# Antibody Fv replacements at a helical site on a DEK-C domain protein

A lysine projects from a helix at the centre of this site, offering both a charged tip and a long hydrocarbon stem. It belongs to the target, a DEK-C domain-containing protein from Sapindales, of which the sequence here may be a single domain.

Target sequence: MEVEIDKKTKREIKKTVKKILKGCSLNTMTEKSVREKASAELDLDIDLNDASYKAIVSECVEEFLVKAKAESEEKRAQLQRPTTT

Starting antibody Fv: VH: EVQLQESGPSLVKPSQTLSLTCSVTGDSITRDYWSWIRKFPGNKLEYMGYISYDGTTYYHPSLKSRISITRDTSKNQHYLQLSSVTTEDTATYYCANLSKGYWGEGTLVTVSA VL: DIVLTQSPATLSVTPGDSVSLSCRASQSVYLFFHWYQQKSHESPRLLIKYAEMLNSGIPSRFSGSGSGTDFTLSINSVETEDFGMYFCQQDAILPYTFGGGTKLEIK

Co-folded model of the target and the binder:
Amino acid sequence: MEVEIDKKTKREIKKTVKKILKGCSLNTMTEKSVREKASAELDLDIDLNDASYKAIVSECVEEFLVKAKAESEEKRAQLQRPTTT
Amino acid sequence: EVQLQESGPSLVKPSQTLSLTCSVTGDSITRDYWSWIRKFPGNKLEYMGYISYDGTTYYHPSLKSRISITRDTSKNQHYLQLSSVTTEDTATYYCANLSKGYWGEGTLVTVSA
Amino acid sequence: DIVLTQSPATLSVTPGDSVSLSCRASQSVYLFFHWYQQKSHESPRLLIKYAEMLNSGIPSRFSGSGSGTDFTLSINSVETEDFGMYFCQQDAILPYTFGGGTKLEIK
Repeated sequence: MEVEIDKKTKREIKKTVKKILKGCSLNTMTEKSVREKASAELDLDIDLNDASYKAIVSECVEEFLVKAKAESEEKRAQLQRPTTT
Repeated sequence: EVQLQESGPSLVKPSQTLSLTCSVTGDSITRDYWSWIRKFPGNKLEYMGYISYDGTTYYHPSLKSRISITRDTSKNQHYLQLSSVTTEDTATYYCANLSKGYWGEGTLVTVSA
Repeated sequence: DIVLTQSPATLSVTPGDSVSLSCRASQSVYLFFHWYQQKSHESPRLLIKYAEMLNSGIPSRFSGSGSGTDFTLSINSVETEDFGMYFCQQDAILPYTFGGGTKLEIK
């Protein structure tokens, strides 16, 4: 059934993208590169398919970037704390 | 619908303190980061600082001796104070939530004798 | 401070033309890079977040690309409502900084 196949595909895209993001370097990462890797791993052209597939990738990438920035800010704040005397 | 609105005097004399209010509706200032940015004549934008969800502040180093950002969570407002102003502080002042792209309308503050 | 250098300073085009605006950062900002539009007498409008993500409500003729230090905003088939100032902005490293702007004007 098309609805169940689409739902399963969306879940697989999300899982695959999250795995790819764990291995990415912020120095060279782009949303396009993540989409390209996900398309290759899933044997699915995400750019040429339903726009909702591309949106899933974008949401995962944005969530990752927000979390990475928050972690960097927390680490910076910890380094600025006075050392105990 | 999130809206930000700046308010305060449009004319301030040199050496006085510039004081502005940002009123936020549609979202809580106890979440995220809330910033002040100013735009000088000639279209140069300067990030001034923020107040975070827990009240922690950041100030641009060039302003640190003159700037204060505070808030009143019960009114859902945050405030900018810039002391010892000069004519070089003449600018349009914006409050913003940069992560979501929300900006106030901006208010022009002229520093003139 | 990270300096964002926008080029060109002014673009004169006819509606229907396609254009690209450039912004170069003095050091890597990774993907913590955003594009704004500001029309006369209006507040800045977020167009593109994280280098290439179209903000909600922004027409699809706008797109962004790049990472690290070199970023591009593209407008496919400029419309009359697109004329105004365009700014790049980074929020990777405090203090956050903005570019000097590119003015898009009618030819």

All structures and outcomes described here are computed predictions, not laboratory measurements. Numbering runs sequentially along each chain, without an antibody scheme. Binder residues carry VH or VL, and unlabelled residues are the target's.

At the start, VL Phe32, VL Asp91 and VL Tyr96 surround that lysine, Lys69. The first two VL loops cover nearby Leu65, while framework VL Lys49 forms a salt bridge with Glu62. Each design is made from the baseline, the best sequence so far.

## VL I93L

VL Ile93, in CDR-L3, has no lasting contact with the target. Predicted binding is essentially unchanged with leucine, and the baseline stays. The new side chain finds no steady partner either, which probably explains why its branching matters little.

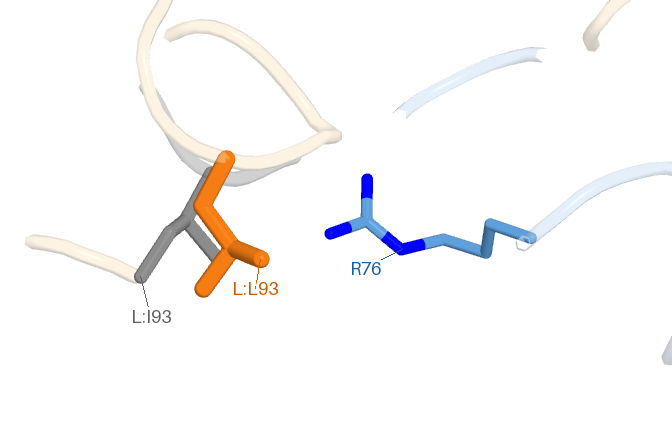
VL I93L is shown near Arg76, with the old side chain gray, the new one orange and target residues blue. Throughout, dashed lines are the polar contacts of just the one model drawn; the text goes by what most predictions agree on, which may be fewer bonds.

## VL L31I and Y50T

VL Leu31 in CDR-L1 rests against Met29 and Leu65, and VL Tyr50 in CDR-L2 against Glu62 and Leu65. Together the replacements reduce predicted binding and are dropped. The Fv has no reliable placement. Two beta-branched side chains may cover Leu65 poorly, but their effects cannot be separated.

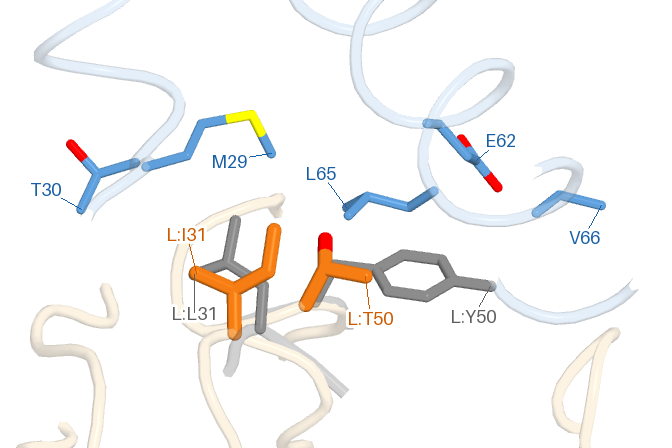
VL L31I and Y50T are overlaid on the baseline pose beside Met29, Glu62 and Leu65.

## VH Y33F and VL Y50M

VH Tyr33 in CDR-H1 grazes Glu73, while VL Tyr50 lies against Glu62 and Leu65. Predicted binding is reduced, so neither replacement is kept. The binding geometry is uncertain. Flexible methionine may be a poor substitute for a flat ring, though the missing VH hydroxyl could also contribute.

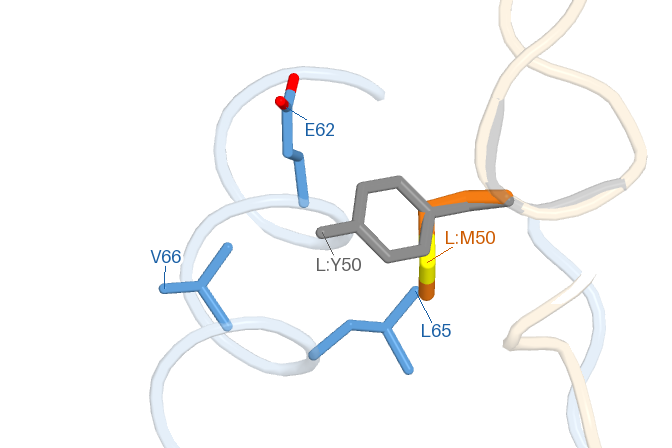
VL Y50M is overlaid on the baseline pose beside Glu62, Leu65 and Val66.

## VL Y96R

VL Tyr96 in CDR-L3 hydrogen-bonds to Lys69. With arginine, predicted binding is reduced, and tyrosine stays. No dependable pose emerges, but exchanging a lysine's hydrogen-bond partner for another positive charge is plausibly unfavorable.

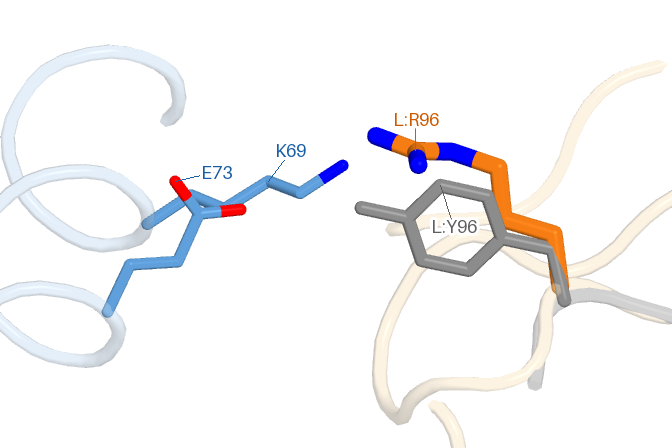
VL Y96R is overlaid on the baseline pose near Lys69 and Glu73.

## VL Y50R

This design replaces only VL Tyr50, the ring against Glu62 and Leu65. The result is reduced predicted binding, and the baseline stands. Arginine could in principle pair with Glu62, but the complex is too uncertain to show this. The position may prefer an aromatic face to a complementary charge.

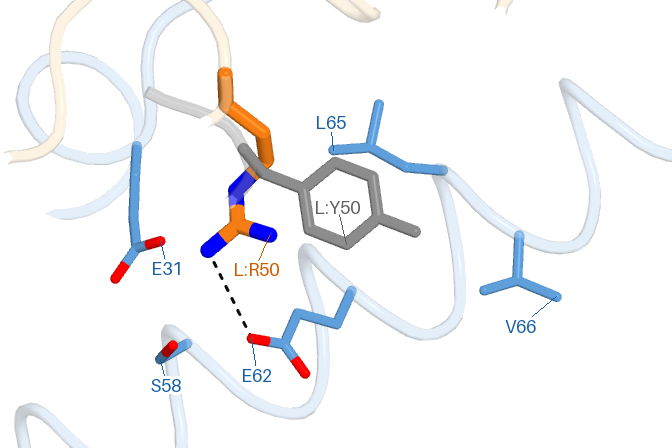
VL Y50R is shown with Glu31, Ser58, Glu62, Leu65 and Val66.

## VL Y50W and Y96F

VL Tyr50, against Glu62 and Leu65, becomes a larger aromatic, and VL Tyr96 gives up the hydroxyl that bonds to Lys69. Predicted binding is reduced, and both tyrosines remain. New contacts cannot be assigned with confidence. Crowding by the indole, the lost hydrogen bond or both could be responsible.

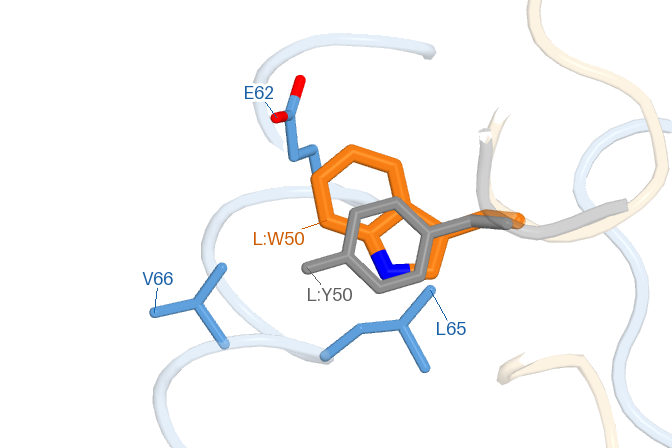
VL Y50W is overlaid on the baseline pose next to Glu62, Leu65 and Val66.

## VL F32W and L94V

VL Phe32 in CDR-L1 contacts Leu65 and Lys69, and VL Leu94 in CDR-L3 just reaches Arg76. The pair improves predicted binding and enters the baseline.

VL Trp32 keeps both contacts, extends to Leu26 and Ala68, and hydrogen-bonds to the Leu65 backbone. VL Val94 settles against Arg76. The indole's broader face and NH donor seem suited to this largely nonpolar patch, although either replacement could supply the gain.

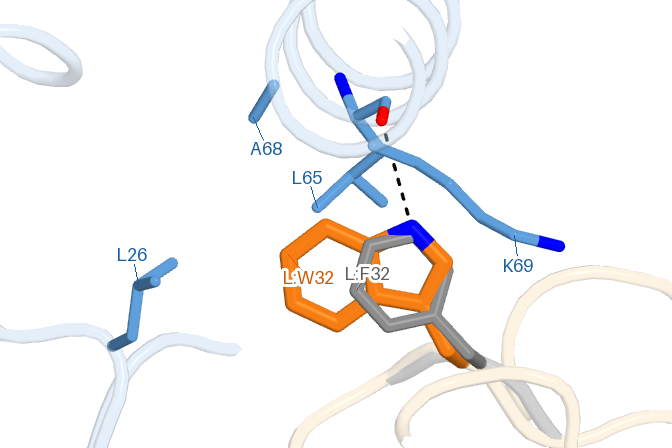
VL F32W is shown among Leu26, Leu65, Ala68 and Lys69.

## VL Y30L

VL Tyr30 in CDR-L1 leans on the target loop at Leu26 and Asn27. Leucine greatly reduces predicted binding and is not adopted here. The Fv lacks a convincing placement, suggesting that this particular baseline relies on the ring's reach toward the loop.

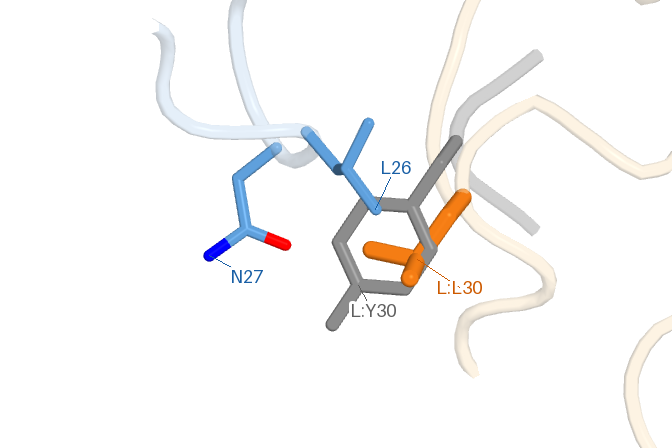
VL Y30L is shown beside Leu26 and Asn27.

## VL Y30D

The same VL Tyr30, against Leu26 and Asn27, becomes aspartate. Predicted binding is again sharply reduced, leaving the baseline as it is. No trustworthy pose is available, but a short, charged side chain would probably cover Leu26 poorly.

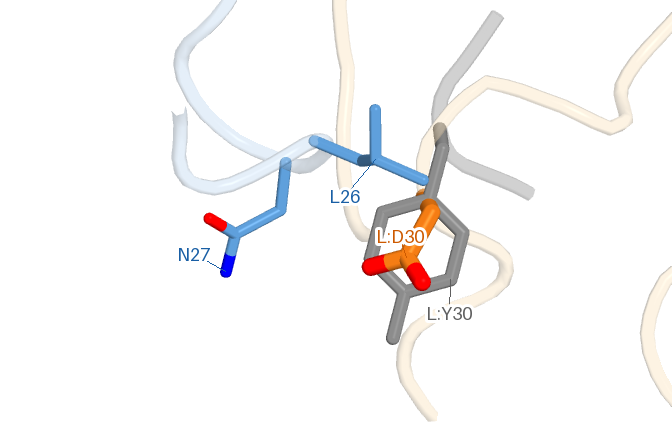
VL Y30D is shown beside Leu26 and Asn27.

## VH T56N

VH Thr56 in CDR-H2 makes only glancing contact with Ala77. Predicted binding is improved by asparagine, which is carried forward. Its amide hydrogen-bonds to Arg81, in the loop beyond the helix. Placing a polar group farther from the backbone likely brings that arginine within reach.

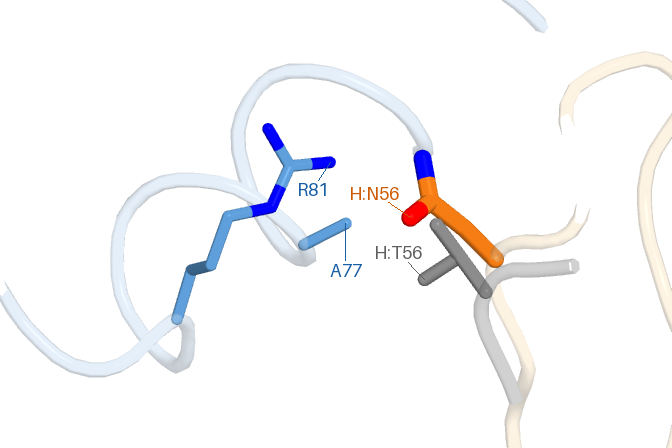
VH T56N is shown with Ala77 and Arg81.

## VL D91Y

VL Asp91 in CDR-L3 sits against Lys69 and forms a salt bridge with it. Tyrosine improves predicted binding, giving a new baseline.

VL Tyr91 only brushes Lys69. Elsewhere, VH Tyr33 gains packing against Glu73 and VL Val94 against Arg76, while hydrogen bonds from VH Tyr50 to Arg76 and VL Tyr96 to Glu73 disappear. These mixed changes do not clearly explain the gain, but the salt bridge is evidently dispensable.

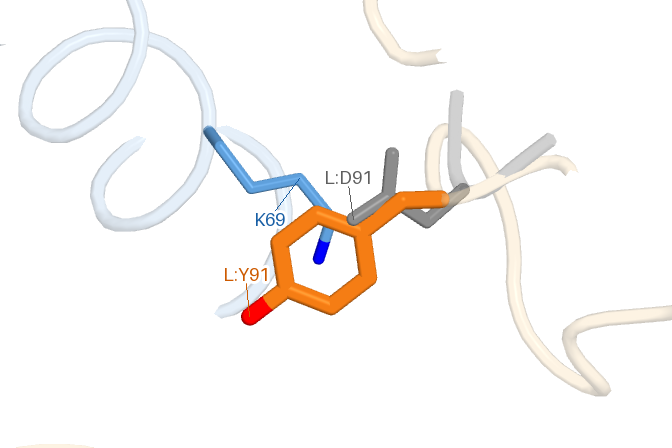
VL D91Y is shown next to Lys69.

## VL E52Y, M53I and Y96Q

In CDR-L2, VL Glu52 hydrogen-bonds to the backbone of Glu31 and Lys32, despite lying against the like-charged Glu31. VL Met53 contacts Glu31, Val61 and Glu62, and VL Tyr96 both touches and hydrogen-bonds to Lys69.

Predicted binding is greatly reduced, and all three replacements are discarded. Without a credible pose, the cause is unclear. Any relief of charge repulsion may be outweighed by lost hydrogen bonds and packing.

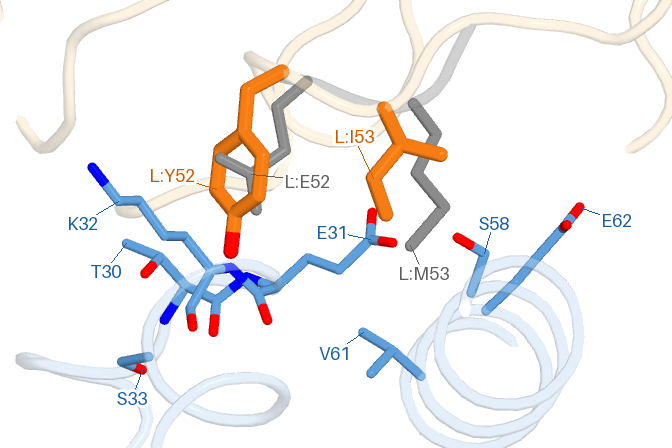
VL E52Y and M53I are overlaid on the baseline pose near Glu31, Lys32, Val61 and Glu62.

## VH Y33W with VL W32F and Y91I

VH Tyr33 rests on Glu73, and VL Tyr91 skims Lys69. VL Trp32 spans Leu26, Leu65, Ala68 and Lys69 and bonds to the Leu65 backbone. This combination strongly reduces predicted binding and is not kept.

VH Trp33 covers Lys69, Ala70 and Glu73, VL Ile91 makes a backbone hydrogen bond to Lys69, and other contacts form nearby. However, VL Phe32 loses Ala68 and the Leu65 hydrogen bond, and VH Tyr58 leaves Arg76. Those losses may outweigh the additions, though no replacement is isolated.

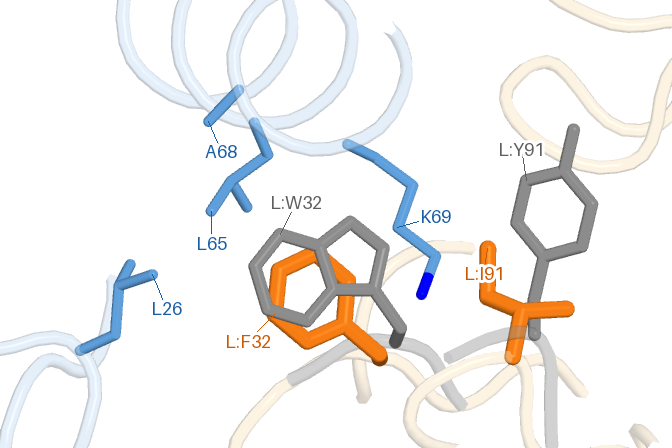
VL W32F and Y91I are shown with Leu26, Leu65, Ala68 and Lys69.

## VH N56D with VL W32F and A92D

In the present baseline, VH Asn56 only lightly touches Arg81, as VL Ala92 in CDR-L3 does Lys69. VL Trp32 holds its patch around Leu65. Predicted binding is reduced, so the baseline holds.

VH Asp56 forms a salt bridge with Arg81, and VL Asp92 a backbone hydrogen bond to Lys69. VL Phe32 gives up Leu26, Ala68 and the bond to Leu65. The smaller ring is again a plausible cause, but an unproven one.

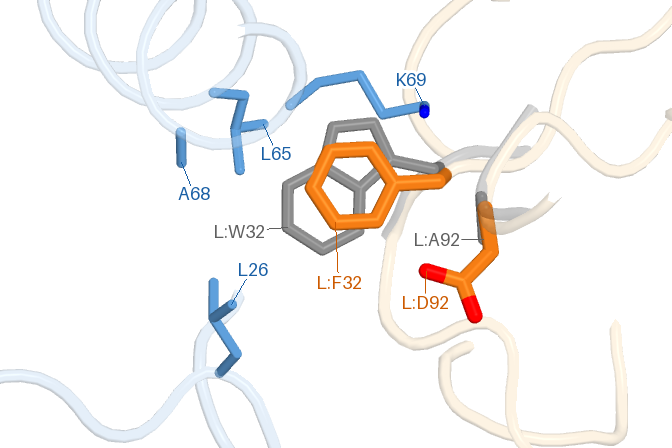
VL W32F and A92D are shown with Leu26, Leu65, Ala68 and Lys69.

## VH K100Y with VL Y30L and A92D

VH Lys100 in CDR-H3 has no stable target partner, VL Tyr30 lies against Leu26 and Asn27, and VL Ala92 grazes Lys69. Predicted binding is improved, and all three replacements join the baseline.

VH Tyr100 packs against Glu62 and Val66, VL Asp92 makes a backbone hydrogen bond to Lys69, and VL Leu30 scarcely reaches Asn27. VH Ser99 now meets Val66, and VH Tyr33 contacts Ala70 and bonds to its backbone. VL Leu31 loses Met29, and VL Trp32 loses its hydrogen bond.

Broader VH contact with the helix may compensate for VL Y30L, which is very costly alone in an earlier baseline. The individual contributions remain unresolved.

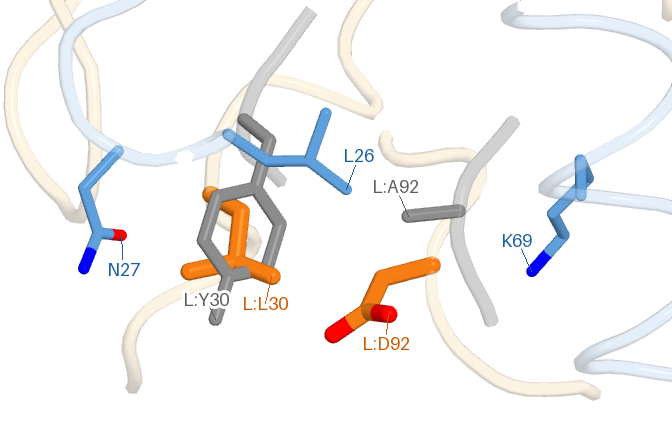
VL Y30L and A92D are shown with Leu26, Asn27 and Lys69.

## VL L31Q, W32Y and M53V

VL Leu31 and VL Trp32 share Leu26 and Leu65, with the indole also covering Ala68 and Lys69. VL Met53 stretches across Glu31, Ser58, Val61 and Glu62. The design shows greatly reduced predicted binding and is set aside.

The pose shifts. VL Gln31 contacts Met29, Thr30 and Leu65, and VL Tyr32 touches Leu65 and Lys69 and bonds to their backbones, but neither covers Leu26. VL Val53 makes only faint contacts. VH Ser99 leaves Val66, and hydrogen bonds from VH Tyr33 to Ala70 and VL Ser67 to Asn27 vanish. The new polar bonds apparently cannot make up for these losses.

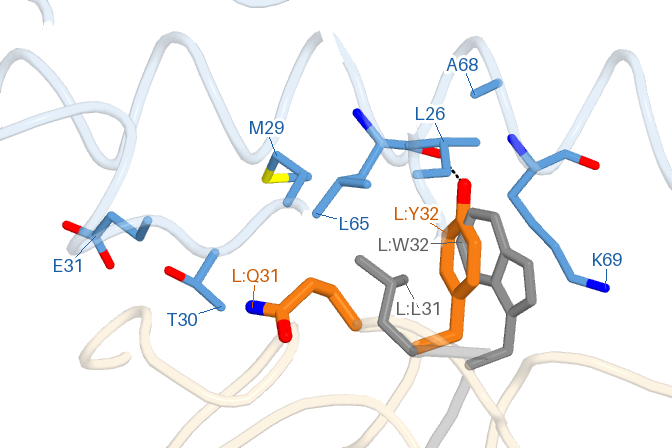
VL W32Y and L31Q are shown with Leu26, Met29, Thr30, Leu65, Ala68 and Lys69.

## VH Y100R with VL L31I and V94H

VH Tyr100 contacts Glu62 and Val66, VL Leu31 contacts Leu26 and Leu65, and VL Val94 rests on Arg76. Predicted binding is reduced by a wide margin, and the baseline is retained.

VH Arg100 forms a salt bridge with Glu62, VL His94 keeps Arg76 while bonding to Glu73, and VH Tyr50 bonds to Arg76. Yet Val66 loses its CDR-H3 packing, VL Ile31 misses Leu26, and VL Tyr96 no longer packs against Lys69. Trading nonpolar coverage for polar contacts may explain the combined result.

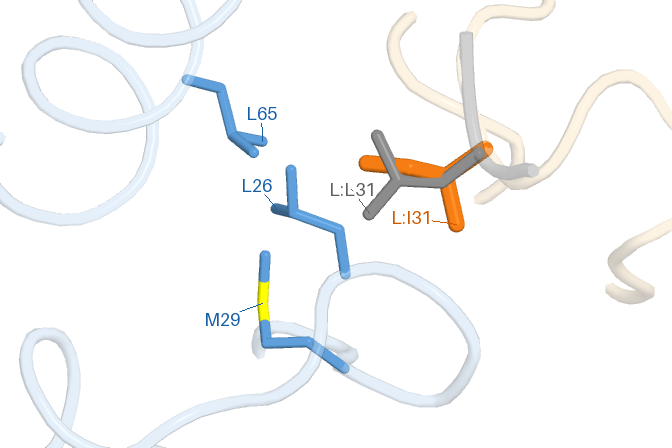
VL L31I is shown with Leu26, Met29 and Leu65.

## The resulting Fv

The best design overall carries VH T56N and K100Y with VL Y30L, F32W, D91Y, A92D and L94V. Its predicted binding is greatly improved over the start, and its interface is modelled with confidence.

Final sequence: VH: EVQLQESGPSLVKPSQTLSLTCSVTGDSITRDYWSWIRKFPGNKLEYMGYISYDGNTYYHPSLKSRISITRDTSKNQHYLQLSSVTTEDTATYYCANLSYGYWGEGTLVTVSA VL: DIVLTQSPATLSVTPGDSVSLSCRASQSVLLWFHWYQQKSHESPRLLIKYAEMLNSGIPSRFSGSGSGTDFTLSINSVETEDFGMYFCQQYDIVPYTFGGGTKLEIK

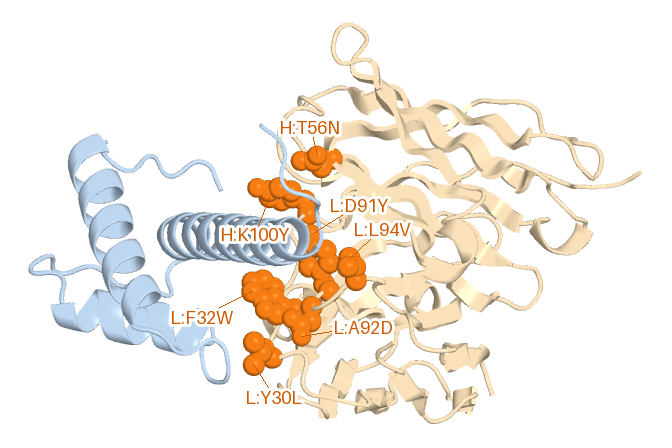
The whole final complex is shown with the target pale blue, the binder pale orange and side chains that differ from the start as orange spheres.

## What this target wants from a binder

The predictions favor broad nonpolar coverage of Leu26, Leu65, Ala68 and Lys69, supplied by VL Leu31 and VL Trp32. Every design that removes either fares worse, though always with other replacements present. Beside them, VL Tyr50 covers Leu65, VL Met53 reaches Val61 and Glu62, VL Lys49 pairs with Glu62, and VL Glu52 bonds to the Glu31 backbone.

Around Lys69, the favored arrangement uses tyrosines at VL 91 and 96, with backbone hydrogen bonds from VL 91 and 92 and no need for a salt bridge. Along the helix, VH Tyr100 covers Glu62 and Val66, and VH tyrosines 33, 50 and 53 engage Ala70, Glu73 and Glu74. Compact VL Val94 meets Arg76, and the neutral amide of VH Asn56 reaches Arg81.

The predictions argue against arginine at VL 50 or 96, and against combinations that surrender packing on Leu26 or Val66 for extra polar bonds. They also favor keeping tyrosine at VL 30 unless contacts elsewhere can support its loss.